# Side-chain preferences of a minibinder against an HCP-like protein

The surface that the binder covers on the HCP-like protein of Rhizophagus irregularis is mostly helical, a stretch of aromatic and aliphatic side chains bordered by charged ones. The binder is an 82-residue miniprotein that meets it with its first and third helices. All structures and binding effects described here come from calculation, not experiment.

Target sequence: MYHLANECYNNGKGTEKNLEKALYWYQKAAESGYTDAMFNLAVCYIKGKGTEVNLEKANYWYQKAAMQYKQIMRSFLKHLIIHQV

Starting binder: LSEAEAERLLERIGEDIEERYRSLERSLRRIGASDEVLRQFRQARREAAEVAAGYEDPDEIPQVRFKYLIRFIERVTRRLRR

Here is the predicted structure of the unmutated complex.
Amino acid sequence: MYHLANECYNNGKGTEKNLEKALYWYQKAAESGYTDAMFNLAVCYIKGKGTEVNLEKANYWYQKAAMQYKQIMRSFLKHLIIHQV
Amino acid sequence: LSEAEAERLLERIGEDIEERYRSLERSLRRIGASDEVLRQFRQARREAAEVAAGYEDPDEIPQVRFKYLIRFIERVTRRLRR
């Protein structure tokens, strides 16, 4: 899903139809918990790519990605400490 | 006006991602991460900058930089699984 979204996005620059497909796949990936997709979705709402600009939705998805990143980071640092790397 | 708000939000997001790179480096040094982990972090940051420089739309730079930050974490975590 996330890889498919990136392919649609990169291939669809300059055409609205492919950007709408990219938004659909970013939405699916974000709902599945992919932090990168949440962030990419936020940028789509900021720039109006595949959708109308919606800064409220943009901020929602960005904050969700930021919160999940903090959890990922915390777990990562704890893991490094445990393994003394 | 809505465009100006969007530009300010995107700029804040870019600055926030840069701070996340700085904060992660500080945390890695604070916990005494190995020279190899620190080297891999610096390499990932460098790669993100190189890939971002290849994009024609600078508004895509923050998403590339965030992606590479996550990839660094995943790569190091995967190496530690045994």

Each round makes several changes to the baseline, the best design so far, and is judged against it. The changed residues always belong to the binder, and their contact partners to the target.

## The loop before helix 3 and the face of helix 1

Round 1 puts valine in place of Tyr55, which grazes the target's Asn10 and Lys13, and tyrosine in place of Asp57, which forms a salt bridge with Lys49. The pair is predicted to be neutral, and the baseline stays. Val55 finds no lasting partner and Tyr57 rests against Lys13. The binder's Asp59 takes over the bridge to Lys49, which may offset the loss.

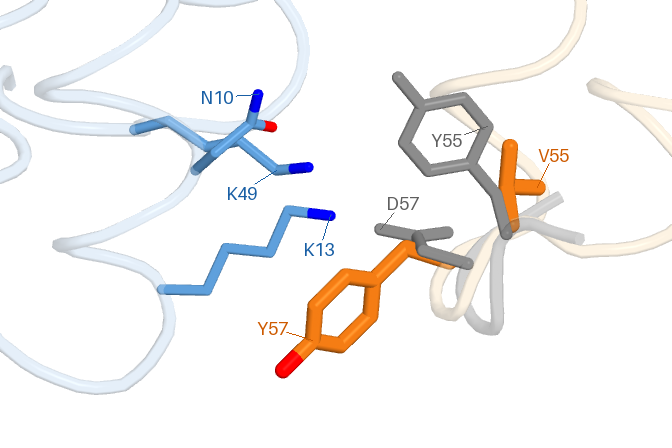
Valine in place of Tyr55 and tyrosine in place of Asp57, with old side chains gray, new ones orange, and the target's Asn10, Lys13 and Lys49 blue. In every panel, a dashed line is a polar contact in that particular model; the text counts only contacts that most of the models share.

Round 2 tries tryptophan in place of Leu9, which lies against the target's Ile46, and arginine in place of Leu24, which meets Met73 and Phe76. Computed binding goes down sharply. No reliable complex emerges, so the cause is uncertain, though the bulky ring or a charge among nonpolar groups could be responsible.

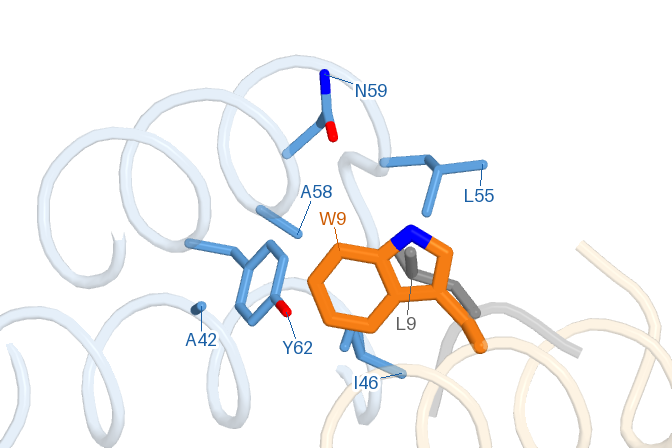
Tryptophan in place of Leu9, near the target's Ile46, Leu55, Ala58 and Asn59.

Round 3 combines histidine in place of Arg20, tyrosine in place of Leu28 and asparagine in place of Gln63. Arg20 touches the target's Ala66 and Tyr69, Leu28 skims Phe76, Leu77 and Leu80, and Gln63 leans on Phe39. The calculation strongly disfavors the set. The binder cannot be placed with confidence, leaving no contacts to explain why.

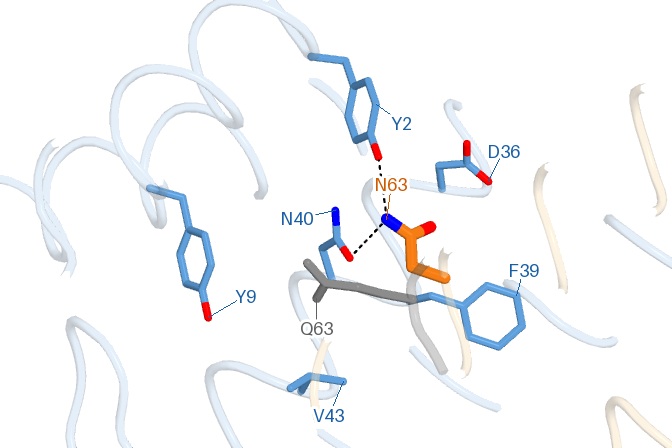
Asparagine in place of Gln63, near the target's Tyr9, Phe39, Asn40 and Val43.

## The helix ends and the target's C-terminal stretch

Round 4 has aspartate in place of Glu5, glutamate in place of Asp16 and phenylalanine in place of Leu80. Glu5 brushes the target's Leu55, Asp16 hydrogen-bonds to Tyr62, and the binder's Leu80 sits against His79, His83 and Val85. The changes are predicted to be tolerated, without gain, and are not kept. Both acids reproduce the old contacts, while Phe80 retains Val85 and forms a backbone hydrogen bond with His79. Conserving the chemistry probably conserves the fit.

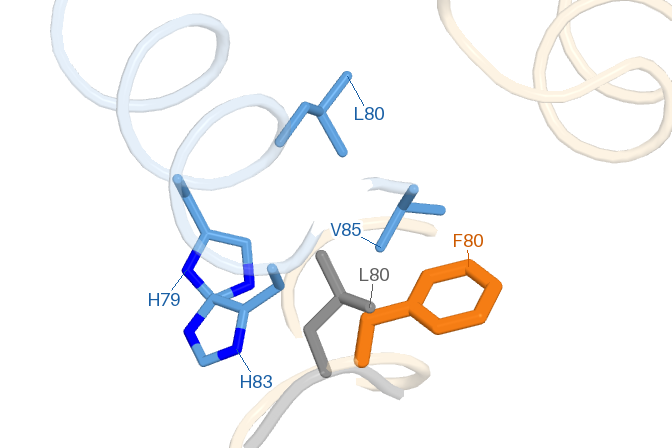
Phenylalanine in place of the binder's Leu80, beside the target's His79, Leu80, His83 and Val85.

Round 5 introduces alanine in place of Glu5, at the fringe near the target's Leu55, and methionine in place of Ile70, which touches Asp36 and Tyr69. The modelled interaction gets stronger, and this design becomes the baseline. Ala5 remains marginal. Met70 keeps both partners and reaches Ile72, a contact that the binder's Ile73 gives up. The flexible chain may fit better here, although the two changes cannot be separated.

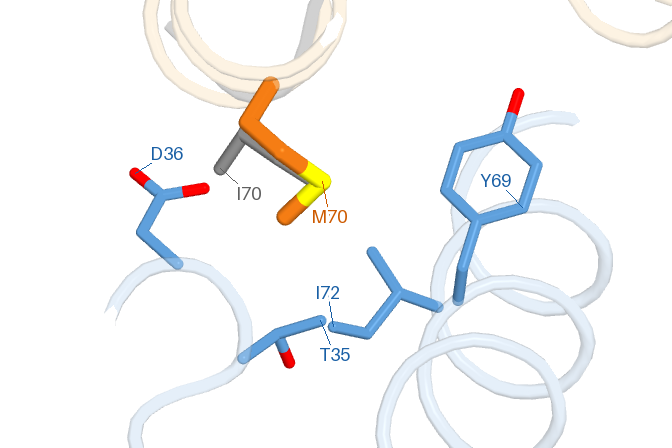
Methionine in place of Ile70, among the target's Thr35, Asp36, Tyr69 and Ile72.

In round 6, tryptophan stands in place of Ser34 and tyrosine in place of Val37. Both old residues touch the target's Val85, the serine also through a hydrogen bond between backbones. Computed binding goes down. Trp34 has no stable partner and Tyr37 meets the target's Leu80 instead, suggesting that large rings fit poorly around the target's tail.

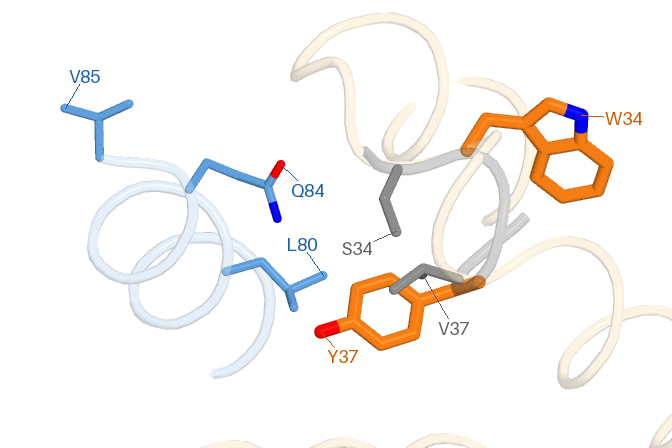
Tryptophan in place of Ser34 and tyrosine in place of Val37, with the target's Leu80, Gln84 and Val85.

## Along helix 1

Round 7 places valine in place of Leu24, the partner of the target's Met73 and Phe76, and leucine in place of Thr77, which only just reaches Phe76. This is predicted to be highly damaging. Val24 keeps Met73 alone, Leu77 of the binder meets Phe76 and His79, and the binder's Ile73 loses Tyr69. The added bulk at position 77 may shift helix 3, or the branched valine may sit poorly in helix 1.

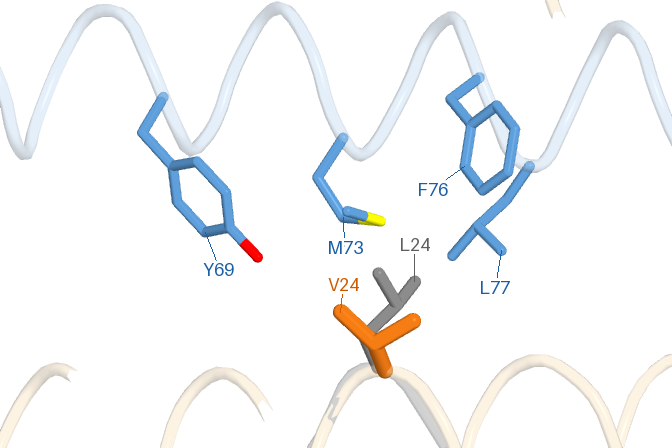
Valine in place of Leu24, facing the target's Tyr69, Met73, Phe76 and Leu77.

Round 8 uses serine in place of both Ala6, which touches the target's Leu55, and Leu24, still against Met73 and Phe76. Computed binding hardly moves, so the baseline stands. Ser6 hydrogen-bonds to the backbone of Ile46, and Ser24 to Tyr69. These bonds may compensate for the lost packing, and leucine at 24 appears not to be indispensable.

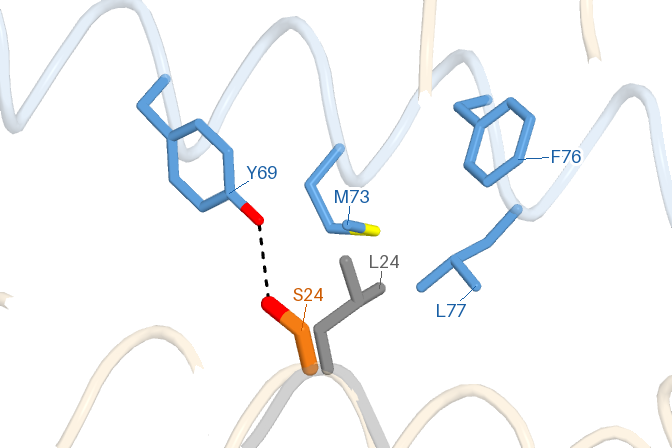
Serine in place of Leu24, facing the target's Tyr69, Met73, Phe76 and Leu77.

Round 9 brings methionine in place of Leu9, leucine in place of Arg20 and isoleucine in place of Pro62. The old residues touch the target's Ile46, Tyr69 and Phe39, respectively. The combination is predicted to be beneficial and is carried forward as the baseline. Each position keeps its partner, Met9 extends to Ala58 and Asn59, and the binder's Asp59 gains Val43 and a salt bridge with Lys49. Broader nonpolar coverage is a plausible reason, but no single change can claim the credit.

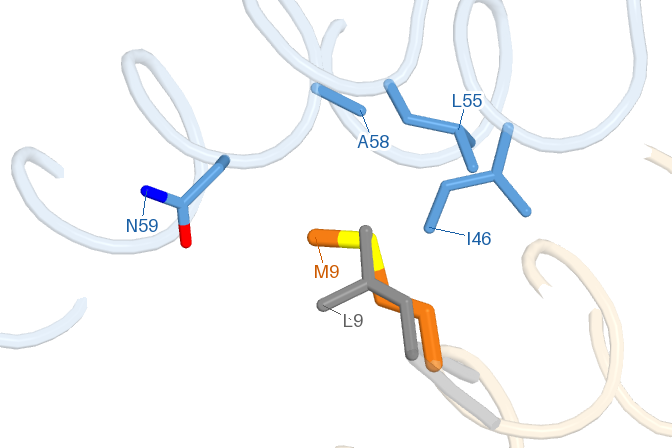
Methionine in place of Leu9, with the target's Ile46, Leu55, Ala58 and Asn59.

Round 10 tests arginine in place of Leu10, glutamine in place of Leu20 and histidine in place of Val37, residues that lie against the target's Ile46, Tyr69 and Val85 in turn. The modelled interaction gets much weaker, and no dependable arrangement is found. Making these nonpolar contacts polar all at once is a likely cause, though the earlier arginine shows that position 20 can accept some polar side chains.

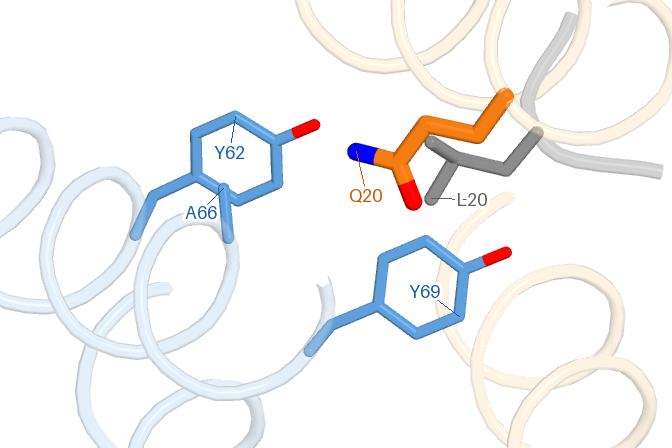
Glutamine in place of Leu20, near the target's Tyr62, Ala66 and Tyr69.

## Helix 3 and its neighbors around the target's Phe39

Round 11 sets asparagine in place of Leu10, phenylalanine in place of Ile62 and alanine in place of Glu74. Leu10 touches the target's Ile46, Ile62 touches Phe39, and Glu74 lies near the like-charged Asp36. Computed binding falls steeply, even with that repulsion removed. Asn10 scarcely reaches Ile46. Phe62 holds Phe39, but the binder's Ile13, Ile17 and Gln63 all lose it, as if the larger ring displaced them.

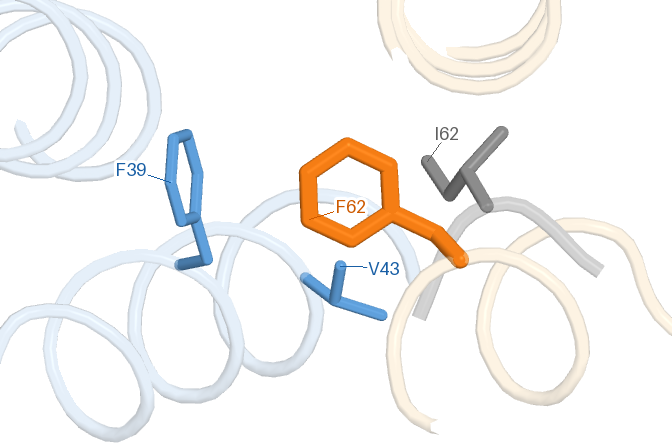
Phenylalanine in place of Ile62, beside the target's Phe39 and Val43.

Round 12 pairs isoleucine in place of Phe66, which touches the target's Thr35 and Phe39, with asparagine in place of Leu69, which rests on Tyr69. The result is predicted to be severely deleterious. Ile66 still meets Phe39 and Asn69 adds a hydrogen bond to Tyr69, yet the binder's Ile13, Ile62 and Gln63 part from Phe39. The original pair probably supports the surrounding hydrophobic cluster.

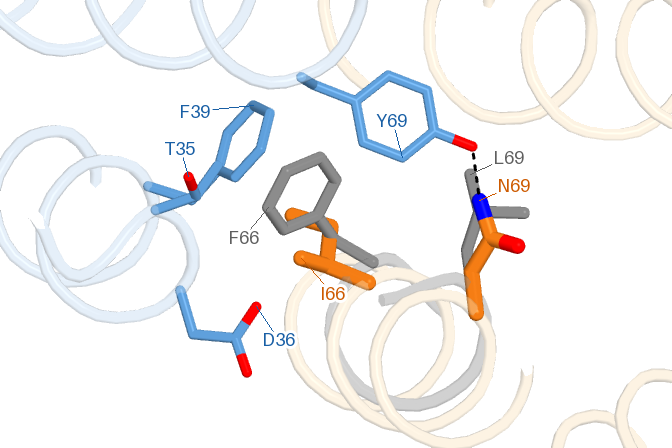
Isoleucine in place of Phe66 and asparagine in place of Leu69, with the target's Thr35, Asp36, Phe39 and Tyr69.

Round 13 has glutamate in place of Leu10, the partner of the target's Ile46, and leucine in place of Asp59, which touches Val43 and Lys47 and pairs with Lys49. The design is heavily disfavored by the calculation. Glu10 merely brushes Lys47. Leu59 picks up Ile46 but cannot form the salt bridge, and the binder's Ile17 leaves Phe39. The acidic and nonpolar groups seem better suited to their original positions.

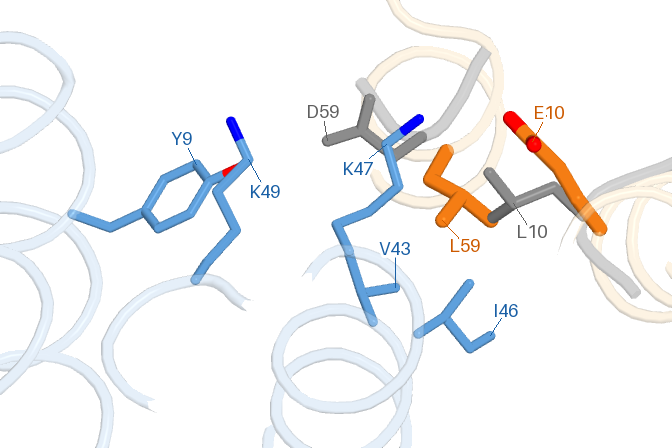
Glutamate in place of Leu10 and leucine in place of Asp59, near the target's Val43, Ile46, Lys47 and Lys49.

Round 14 tries valine in place of Ser27, next to the target's Leu77, and lysine in place of Met70, which spans Thr35, Asp36 and Tyr69. Predicted binding goes down by a wide margin. Val27 keeps its partner, while Lys70 forms a salt bridge with Asp36 but gives up Thr35 and Tyr69. The binder's Ile13 and Ile17 lose Phe39, and Leu20 loses Tyr69. The ion pair apparently cannot repay this lost packing.

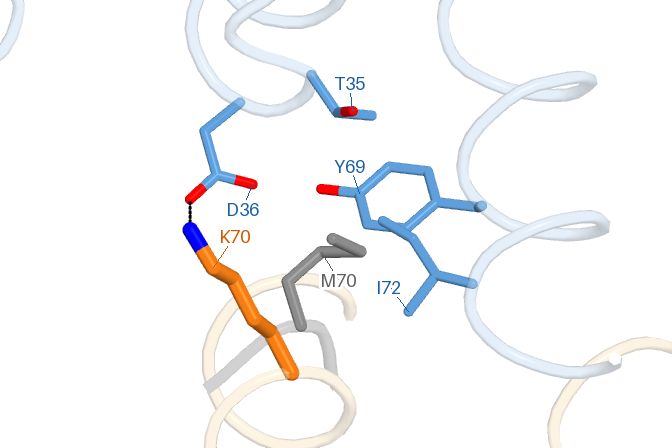
Lysine in place of Met70, among the target's Thr35, Asp36, Tyr69 and Ile72.

## The flanks and center of the interface

Round 15 puts methionine in place of Ala5, which skims the target's Leu55, and alanine in place of Leu10, against Ile46. The modelled interaction gets weaker. Met5 now settles against Leu55, but Ala10 has no steady partner. Every replacement of Leu10 has accompanied a predicted loss, which points to its contact with Ile46, although none is tested alone.

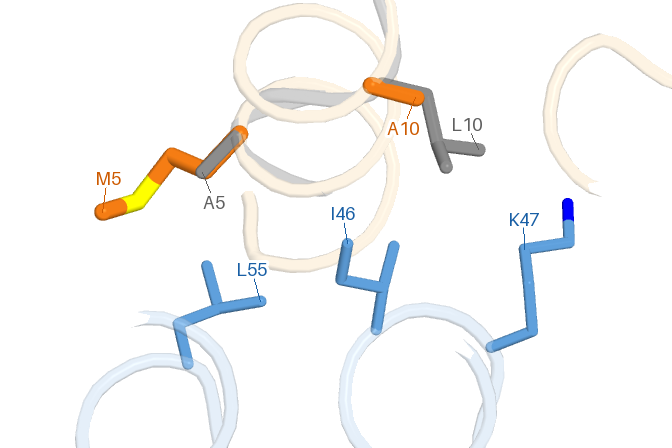
Methionine in place of Ala5 and alanine in place of Leu10, with the target's Ile46, Lys47 and Leu55.

Round 16 introduces valine in place of Gln63 and alanine in place of Lys67. Gln63 hydrogen-bonds to the target's Tyr9 and Asn40 and touches Phe39 and Val43, whereas Lys67 grazes Asp36. The calculation finds little difference, and the baseline is retained. Val63 lies against Phe39, Asn40 and Val43, and Ala67 stays peripheral. Packing can apparently stand in for the hydrogen bonds here.

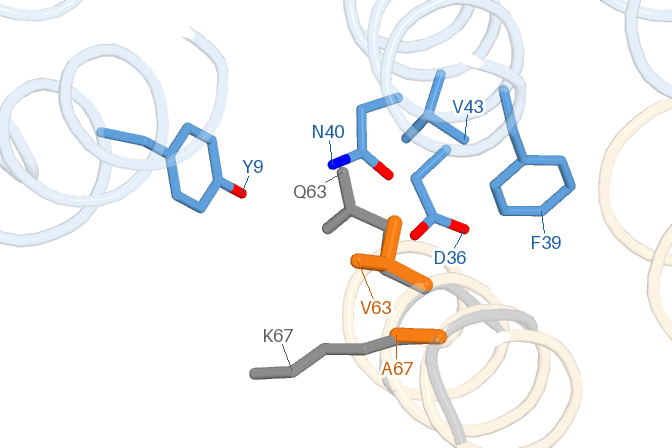
Valine in place of Gln63 and alanine in place of Lys67, near the target's Tyr9, Asp36, Phe39, Asn40 and Val43.

Round 17 combines tyrosine in place of Ala6, now only lightly touching the target's Ile46 and Leu55, with serine in place of Ile31, which nestles among Leu77, Leu80 and Ile81. The pair is predicted to be very damaging, and no trustworthy complex results. Crowding at position 6 or uncovering the aliphatic patch could each explain it.

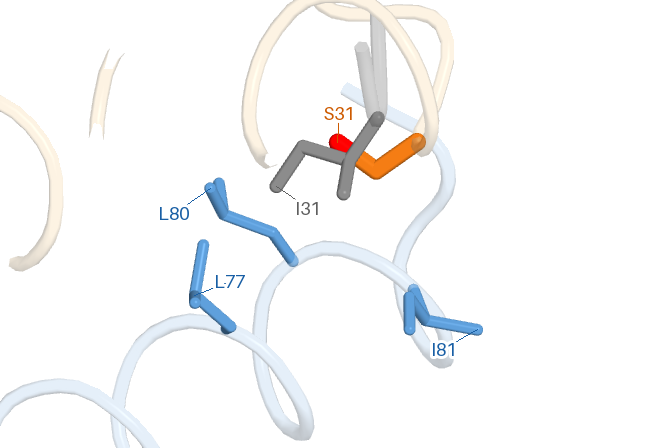
Serine in place of Ile31, facing the target's Leu77, Leu80 and Ile81.

Round 18 uses tyrosine in place of Leu24, against the target's Met73 and Phe76, and isoleucine in place of Leu69, against Tyr69. Computed binding drops greatly. Tyr24 hydrogen-bonds to the backbone of Met73 and trades Phe76 for Leu77, while Ile69 moves to Met73. The binder's Ile13 loses Phe39 and Asp16 loses Tyr62, suggesting that the new shapes push helix 1 out of position.

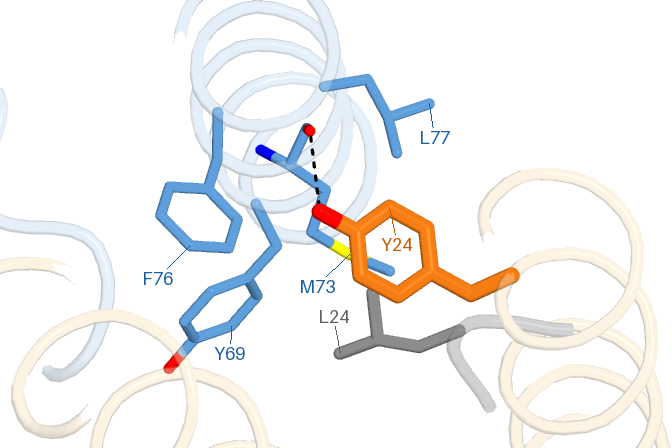
Tyrosine in place of Leu24, facing the target's Tyr69, Met73, Phe76 and Leu77.

## The interface as a whole

The best design is that of round 9, carrying Ala5, Met9, Leu20, Ile62 and Met70. Its interface is confidently modelled, and its predicted binding is far stronger than that of the starting design.

Final binder: LSEAAAERMLERIGEDIEELYRSLERSLRRIGASDEVLRQFRQARREAAEVAAGYEDPDEIIQVRFKYLMRFIERVTRRLRR

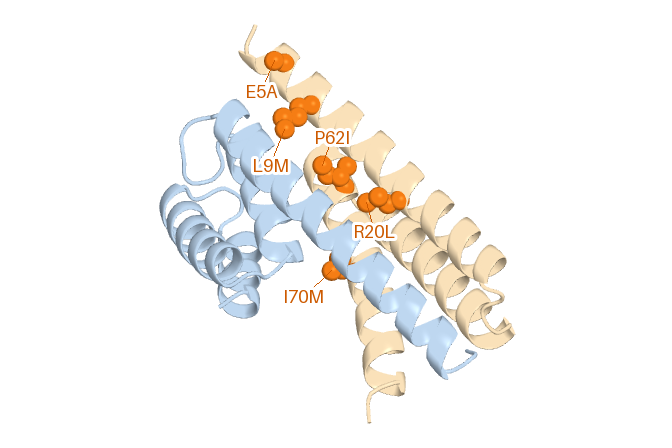
The final complex, with the target pale blue, the binder pale orange and the side chains that differ from the start shown as orange spheres.

The predictions favor continuous, closely fitted nonpolar coverage of this target. Its Phe39 is best enclosed by the binder's Ile13, Ile17, Ile62 and Phe66, with glutamine or valine at 63. Its Ile46 suits methionine at binder position 9 and leucine at 10, and its Tyr69 suits leucine at 20 and 69 and methionine at 70. Farther along, the binder's Leu24, Phe72, Ile73 and Val76 cover the target's Phe76, and Ile31 covers its Leu77, Leu80 and Ile81. At the rim, the favored designs keep acids at binder positions 16, 59 and 60, facing the target's Tyr62, Lys49 and Lys13.

Since changes are always tested together, the cautions are inferences. The calculations argue against shrinking or polarizing binder positions 10 and 31, against large rings at 6, 9, 24, 34, 37 and 62, and against any new salt bridge or hydrogen bond that comes at the cost of packing around the target's Phe39.